The target is a rubredoxin-like domain-containing protein from an Armatimonadota bacterium: MAFSRLYACDACEMGEALLTFAETWGADSKESAPSPYPGYGNVQGLFNRLWCPSCRRVQPWILLRLQPPAAHAVVAYAEAQRLGLTGYETGICMECRGTLSISAEDEPCPICDAGKLRLIGEWEDGI

The starting design is a 65-residue minibinder: RLRINIEALMRFLRKAKEMRELAEELVEIEEGSDESPDDAEKRIFAIFKKFLKKFRRYFRRRFND

A model of the two together, with the target as the first chain:
């Protein structure tokens, strides 16, 4: 199950969503979707959308690629369970190579520099 | 399962010019006392879904999907 957490600046209108176990699936549910990484082509699988404190923005981190392709995303979640993936895995920022964070709570706002990001809500399913 | 930080959401809604009506709706629910807890929760969830639609337009400018 994808899990979404929404963070917003306590001083301005900026906000971002972090995701865990988000799906990469085609529009018709029969094909792969574009990878969240440049140059990786289409992929079926799961990724996290995490916070990079150094870049002050979100970055993707691929958790799982399915081979061969599957008709339904439920296959990806079954494979993740078999592999012991929890969705709380961290990753590396592709821009700065720093460690990504699963939380943006209390992080400086990238827009106004005066506010801090605060968790607004969390829910299952994607955004 | 949905968990909402009402205080943080209200603070954000009050700052966002486009979301002023949602802030007013949420205040009405928080100050209203005649509803059952289940009915109030449904209304708060509906407000949150409207908020996400407006916020999602903002997100799509930043996502590759």
């Amino acid at each position: 199950m994808a899990f979404s957490r929404l963070y917003a600046c306590d001083a301005c209108e900026m906000g971002e969503a972090l995701l865990t176990f988000a799906e990469t699936w085609g529009a018709d549910s029969k094909e792969s979707a574009p990878s969240p990484y440049p140059g990786y082509g289409n992929v079926q699988g799961l990724f996290n959308r995490l916070w990079c404190p150094s870049c002050r923005r979100v970055q993707p981190w691929i958790l799982l690629r399915l081979q061969p392709p599957a008709a339904h995303a439920v296959v990806a979640y079954a494979e993740a369970q078999r592999l012991g993936l929890t969705g709380y895995e961290t990753g590396i920022c592709m821009e700065c190579r720093g460690t990504l964070s699963i939380s943006a709570e209390d992080e400086p706002c990238p827009i106004c520099d005066a506010g801090k990001l605060r968790l607004i809500g969390e829910w299952e399913d994607g955004i | 399962r949905l968990r909402i930080n009402i205080e943080a959401l209200m603070r954000f809604l009050r700052k966002a010019k486009e979301m002023r009506e949602l802030a007013e709706e949420l205040v009405e629910i928080e100050e209203g006392s005649d509803e059952s807890p289940d009915d109030a929760e449904k209304r708060i969830f509906a407000i949150f879904k409207k908020f996400l639609k407006k916020f999602r337009r903002y997100f799509r400018r930043r996502f590759n999907d």

The site combines the target's strand around Ile120 to Trp123 with nearby Leu6 and an acidic loop carrying Asp10 and Glu13. The binder pairs its short strand with the target's strand and rests its first and third helices alongside. Every structure, gain, loss and unchanged outcome here is a computational estimate, not a measurement.

## Design 1

Do arginine in place of the binder's Lys15 and tyrosine in place of its Phe55 reduce binding?

Result: No, predicted binding increases. On the first helix, Arg15 extends lysine's backbone hydrogen bonding from target Asp10 to Cys9 and Cys12. On the third, Tyr55 still meets target Leu6 and adds a bond to Gly15's backbone. Both plausibly satisfy exposed backbone groups, and both carry forward.

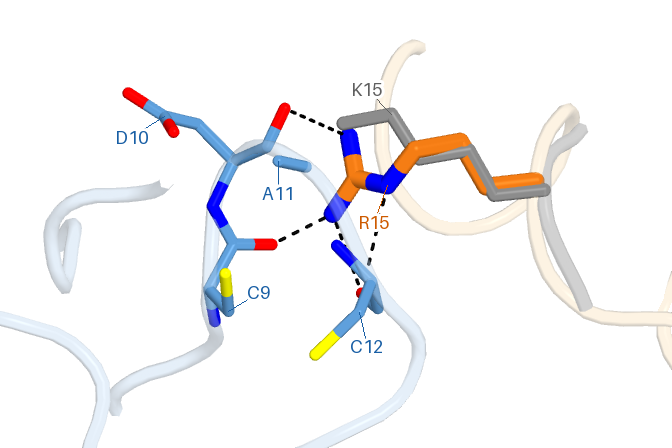
Arginine (orange) in place of Lys15 (gray), beside target Cys9 to Cys12 (blue). In every panel, a dashed line is a polar contact in that particular model; the text follows the consensus of the predictions, so the two can differ.

## Design 2

Could glycine in place of Arg1, tyrosine in place of Phe12 and valine in place of Ala16 boost binding?

Result: Yes, a boost is predicted. Gly1 pairs with target Glu124's backbone, which arginine only grazed, perhaps lengthening the strand pairing. Tyr12 adds a bond to target Glu13's backbone; Val16 keeps alanine's contact with that residue, while binder Lys17 loses its bond to it. All three edits stay.

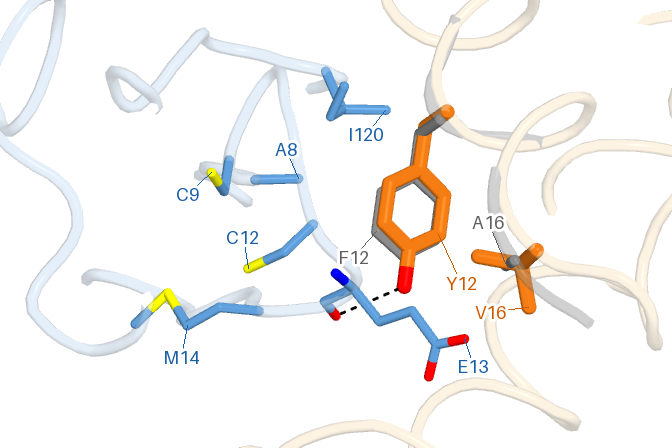
Tyrosine in place of Phe12 and valine in place of Ala16, near target Ala8 and Glu13.

## Design 3

How is the favourability of binding affected by serine in place of Gly1, valine in place of Ile4 and threonine in place of Asn5?

Result: It drops sharply in the prediction, leaving no reliable placement. Gly1 and Asn5 had bonded to opposite ends of the target's strand, so disturbed pairing is a possible cause.

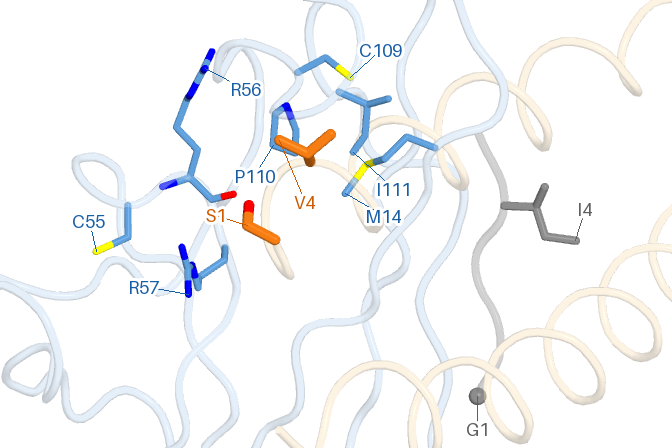
Serine in place of Gly1 and valine in place of Ile4, overlaid on the earlier pose, with target Met14, Arg56 and Ile111.

## Design 4

Do histidine in place of Arg3, methionine in place of Ile4, asparagine in place of Tyr12 and threonine in place of Arg62 improve binding?

Result: No, modelled binding is far worse, and the arrangement is uncertain. Asparagine probably cannot replace the ring lying against target Ala8 and Glu13, though the other edits may contribute.

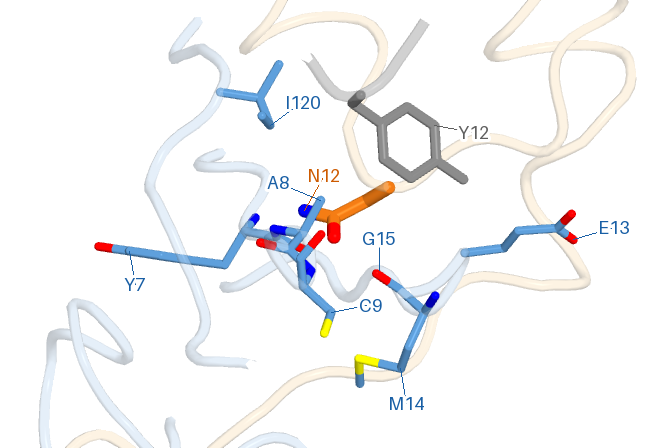
Asparagine in place of Tyr12, overlaid on the earlier pose, near target Ala8 and Glu13.

## Design 5

What is the net effect of arginine in place of Ile4, arginine in place of Phe59 and valine in place of Phe63?

Result: A large predicted loss, with no dependable complex. Ile4 lay close to target Ile120 and Gly121, where a charge may be unwelcome, and Phe59 covered target Met14 and Gly15. The effects cannot be separated.

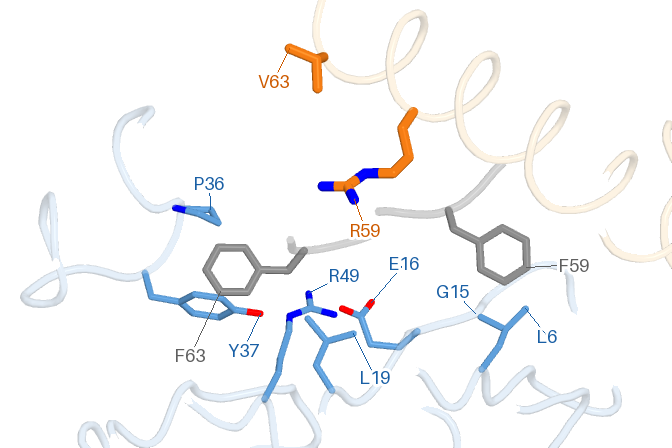
Arginine in place of Phe59 and valine in place of Phe63, overlaid on the earlier pose, near target Gly15, Glu16 and Arg49.

## Design 6

Could you check whether lysine in place of Arg3, methionine in place of Leu9 and tryptophan in place of Phe51 give the target a stronger partner?

Result: No, a far weaker one is predicted, its position unresolved. Leu9 had rested on target Ile120 and Phe51 on target Leu6. Their replacements remain hydrophobic, suggesting that shape may matter too.

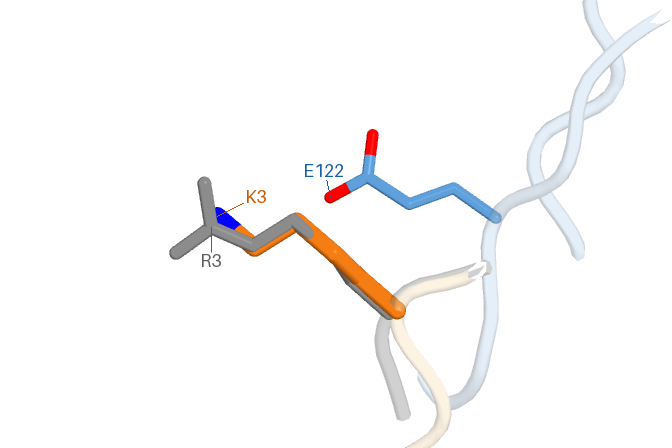
Lysine in place of Arg3, beside target Glu122.

## Design 7

Do methionine in place of Leu13 and aspartate in place of Ser33 reduce binding?

Result: No, computed binding roughly holds. Neither position, in the first helix and a loop respectively, steadily touches the target before or after. The running best remains Design 2.

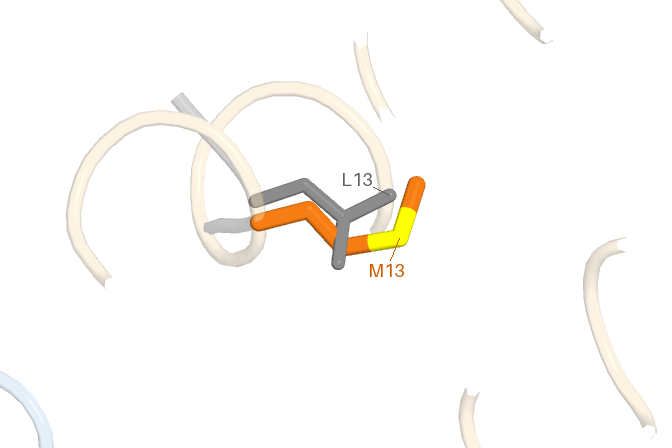
Methionine in place of Leu13, with no target residue close enough to draw.

## Design 8

Could lysine in place of Arg15, valine in place of Leu52 and valine in place of Phe59 boost binding?

Result: No, binding is predicted to fall. The binder shifts, and Val59 loses phenylalanine's contact with target Met14 and Gly15, probably for lack of reach. Lys15 bonds to the target backbone at Cys9 and Cys12 instead of Cys9 and Asp10, while Val52 still meets target Trp123.

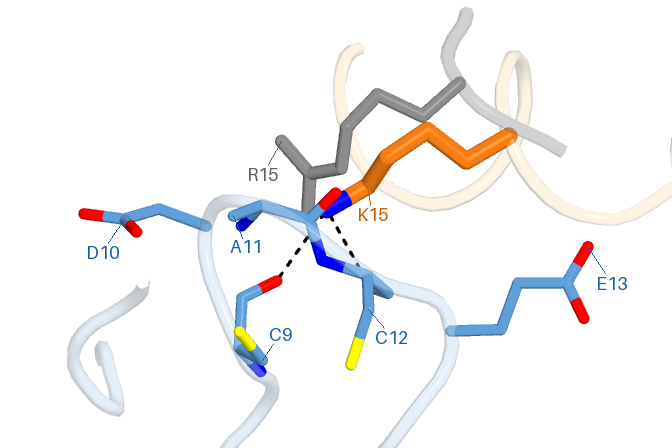
Lysine in place of Arg15, beside target Cys9 to Glu13.

## Design 9

How does binding respond to valine in place of Ala8, methionine in place of Leu13, glutamine in place of Arg20 and lysine in place of Ala46?

Result: Its computed favourability goes up. On the first helix, Val8 presses against target Arg118 and Ile120, where alanine hardly reached the strand. The other edited positions make no steady contact, so better filling here is the likeliest explanation, though unproven. All four edits carry forward.

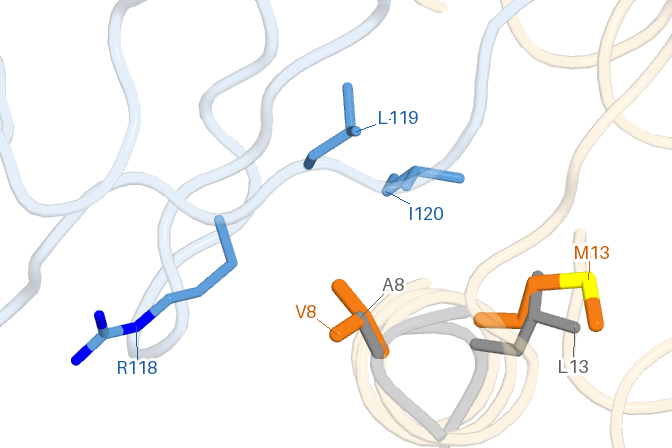
Valine in place of Ala8 and methionine in place of Leu13, with target Arg118 to Ile120.

## Design 10

Do valine in place of Leu2 and serine in place of Val16 improve binding?

Result: No, predicted binding is much worse. Val2 gains contact with target Trp123, but Ser16 nearly lets go of target Glu13. The binder shifts, losing the bonds from Asn5 to target Leu119 and from Tyr55 to target Gly15, which may outweigh the new packing.

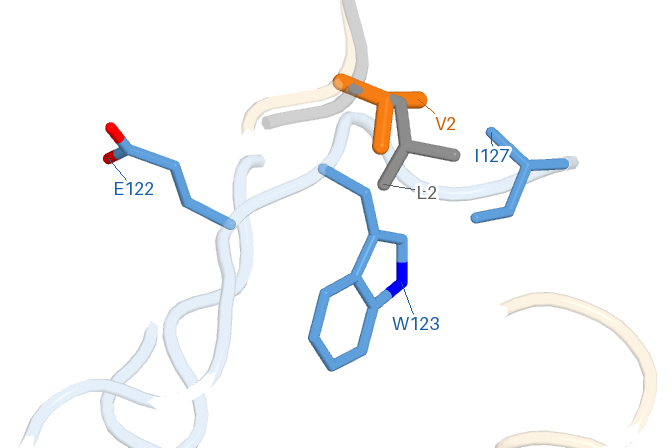
Valine in place of Leu2, near target Glu122 and Trp123.

## Design 11

What is the net effect of proline in place of Gly1, glutamate in place of Leu2 and lysine in place of Tyr58?

Result: A large computed loss, without a trustworthy placement. All three residues only brush the target in the running best, so contacts explain little. Glu2 might be repelled by target Glu122.

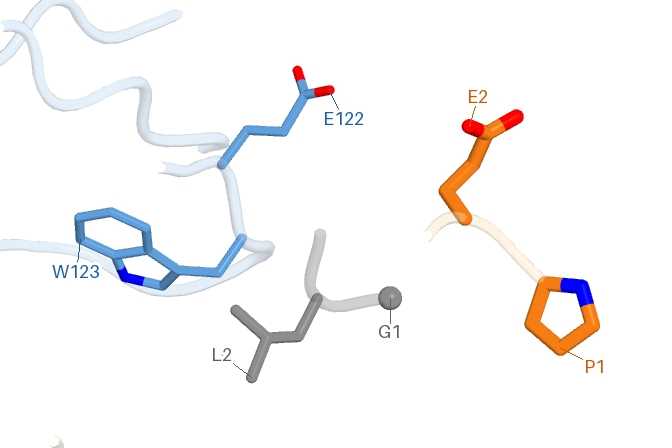
Glutamate in place of Leu2 and proline in place of Gly1, overlaid on the earlier pose, near target Glu122 and Trp123.

## Design 12

Would isoleucine in place of Leu2, alanine in place of Glu28 and arginine in place of Phe59 make a stronger partner than the running best?

Result: Yes, a stronger one is predicted. Where Phe59 only grazed target Glu16, Arg59 forms a salt bridge with it and bonds to Gly15's backbone. Binder Arg62 also pairs with target Glu13, while Ile2 and Ala28 make little or no contact. Positive charge appears to suit this acidic patch, suggesting that Design 5 suffered from its other edits. All three edits stay.

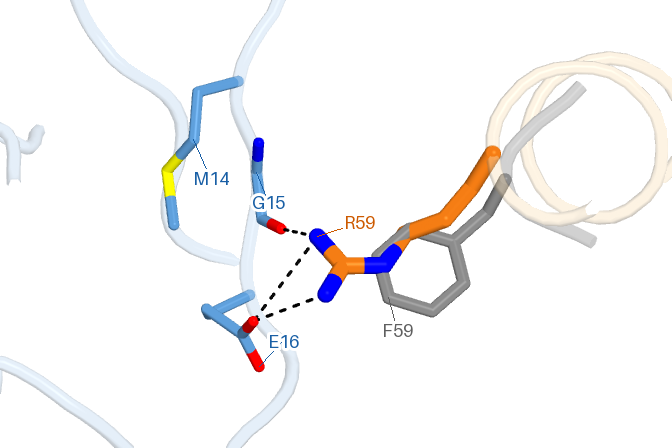
Arginine in place of Phe59, beside target Met14, Gly15 and Glu16.

## Design 13

Do asparagine in place of Arg3 and glutamine in place of Phe48 reduce binding?

Result: Yes, predicted binding falls steeply, and no clear complex emerges. Arg3 had a salt bridge with target Glu122, and Phe48 lay against target Gly121 and Trp123. Neutral amides presumably replace neither the charge nor the nonpolar ring.

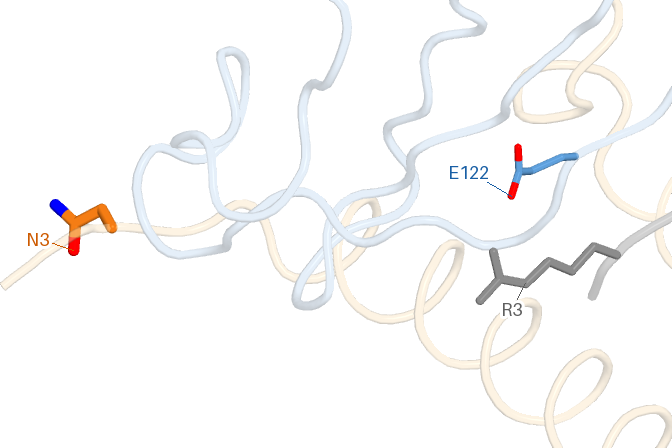
Asparagine in place of Arg3, overlaid on the earlier pose, beside target Glu122.

## Design 14

Could phenylalanine in place of Ile2, tryptophan in place of Tyr58 and tyrosine in place of Arg59 boost binding?

Result: No, weaker binding is expected. Phe2 gains packing against target Trp123, but Trp58 loses tyrosine's hydrogen bond to target Glu13. Tyr59 bonds to target Glu16 without arginine's salt bridge or its bond to Gly15. Added ring surface seems poor compensation.

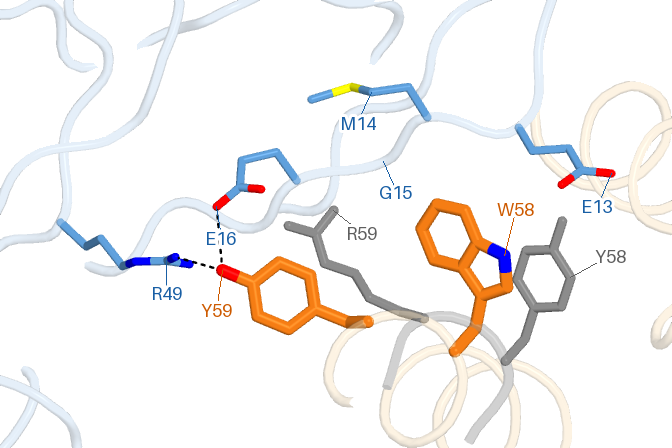
Tyrosine in place of Arg59 and tryptophan in place of Tyr58, near target Glu13 and Glu16.

## Design 15

How is the favourability of binding affected by leucine in place of Ile4 and phenylalanine in place of Tyr12?

Result: It goes up in the prediction. Phe12 gives up the bond to target Glu13's backbone but adds packing against Met14. Binder Tyr55 now bonds to that backbone, leaving target Leu6, and binder Phe63 reaches target Ile111. Removing the hydroxyl may let these neighbours settle, although Leu4, still scarcely touching the target, could act through the fold. Both edits stay.

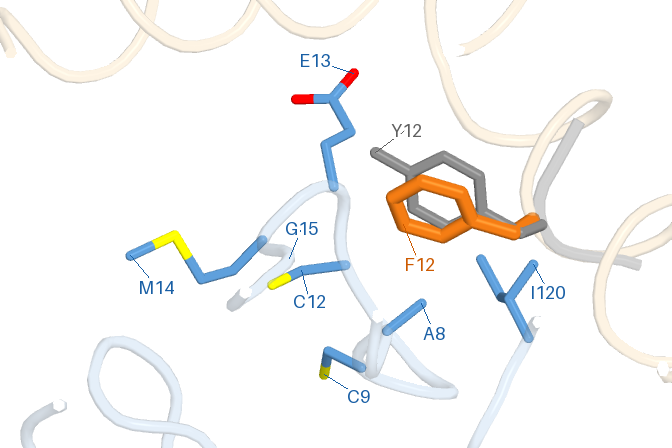
Phenylalanine in place of Tyr12, among target Ala8, Glu13, Met14 and Ile120.

## Design 16

Do serine in place of Phe12, isoleucine in place of Phe48, methionine in place of Phe51 and valine in place of Phe63 improve binding?

Result: No, modelled binding is far worse, with no credible docking. These rings had covered target residues including Leu6, Met14, Ile111, Ile120 and Trp123. Removing them together probably hollows out the interface.

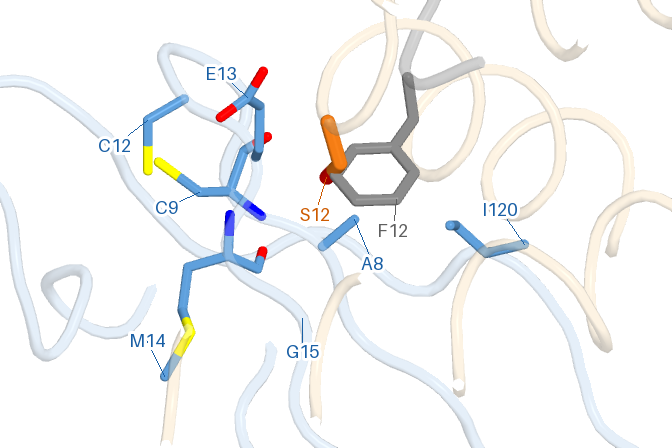
Serine in place of Phe12, overlaid on the earlier pose, near target Ala8, Met14 and Ile120.

## Design 17

What is the net effect of aspartate in place of Asn5 and leucine in place of Tyr55?

Result: A large predicted loss. Asp5 keeps backbone pairing with target Ile120 but loses the bond to Leu119. Leu55 touches target Leu6 but forfeits the bonds to Glu13 and Gly15. Neither new side chain can donate a hydrogen bond, a likely reason.

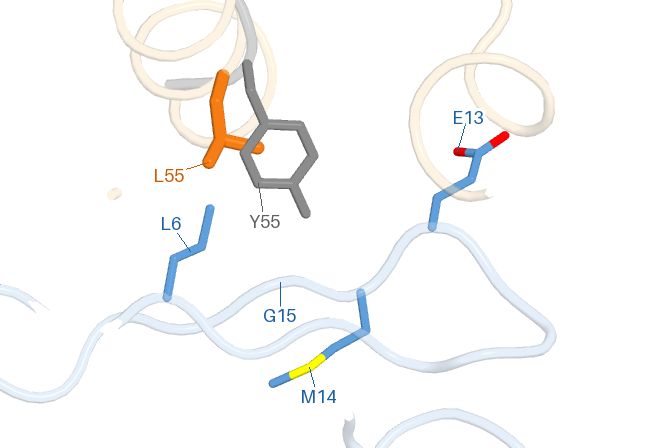
Leucine in place of Tyr55, near target Leu6, Glu13 and Gly15.

## Design 18

Can you tell whether lysine in place of Arg3, methionine in place of Val8 and tyrosine in place of Phe48 give a stronger partner?

Result: The predicted partner is weaker. Each position keeps its contacts, but binder Asn5 loses its bond to target Leu119, and binder Leu9 leaves target Ile120. The longer methionine may displace these neighbours, though no edit is isolated.

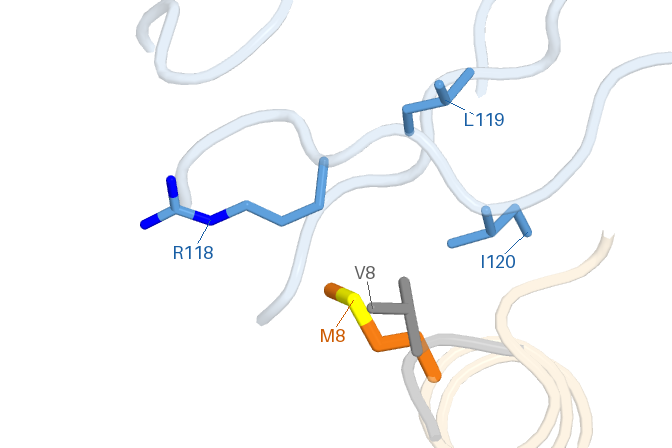
Methionine in place of Val8, beside target Arg118 to Ile120.

## What the target favours

The overall best is Design 15, predicted to bind far better than the start: GIRLNIEVLMRFMRRVKEMQELAEELVAIEEGSDESPDDAEKRIFKIFKKFLKKYRRYRRRRFND

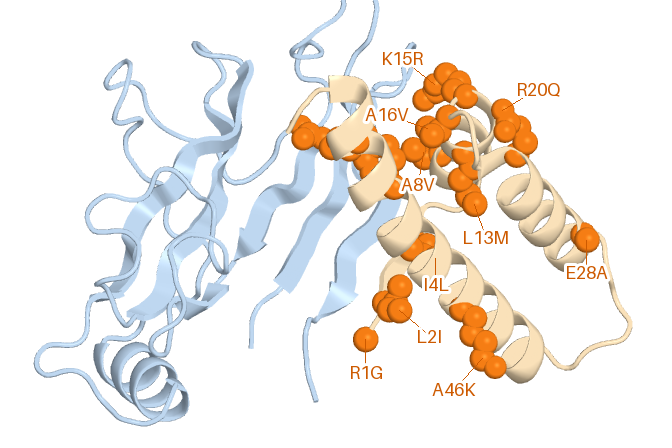
The final complex, with the target pale blue, the binder pale orange and side chains changed from the start as orange spheres.

The predictions favour a binder strand that pairs through Gly1, Arg3 and Asn5 with target Glu124, Glu122 and Ile120. Beside it they favour fitted hydrophobic side chains: Val8, Leu9 and Phe12 over target Ile120, Phe48 and Leu52 against target Trp123, Phe51 on target Leu6, and Phe63 on target Met14 and Ile111.

Around the acidic loop, they favour hydrogen-bond donors and positive charge: Arg15 and Tyr55 for the target's backbone, Tyr58 and Arg62 for its Glu13, and Arg59 for its Glu16.

Although the edits came in groups, the predictions argue against shrinking the central rings, removing the donors at binder positions 5 and 55, or placing glutamate at position 2 or arginine at position 4.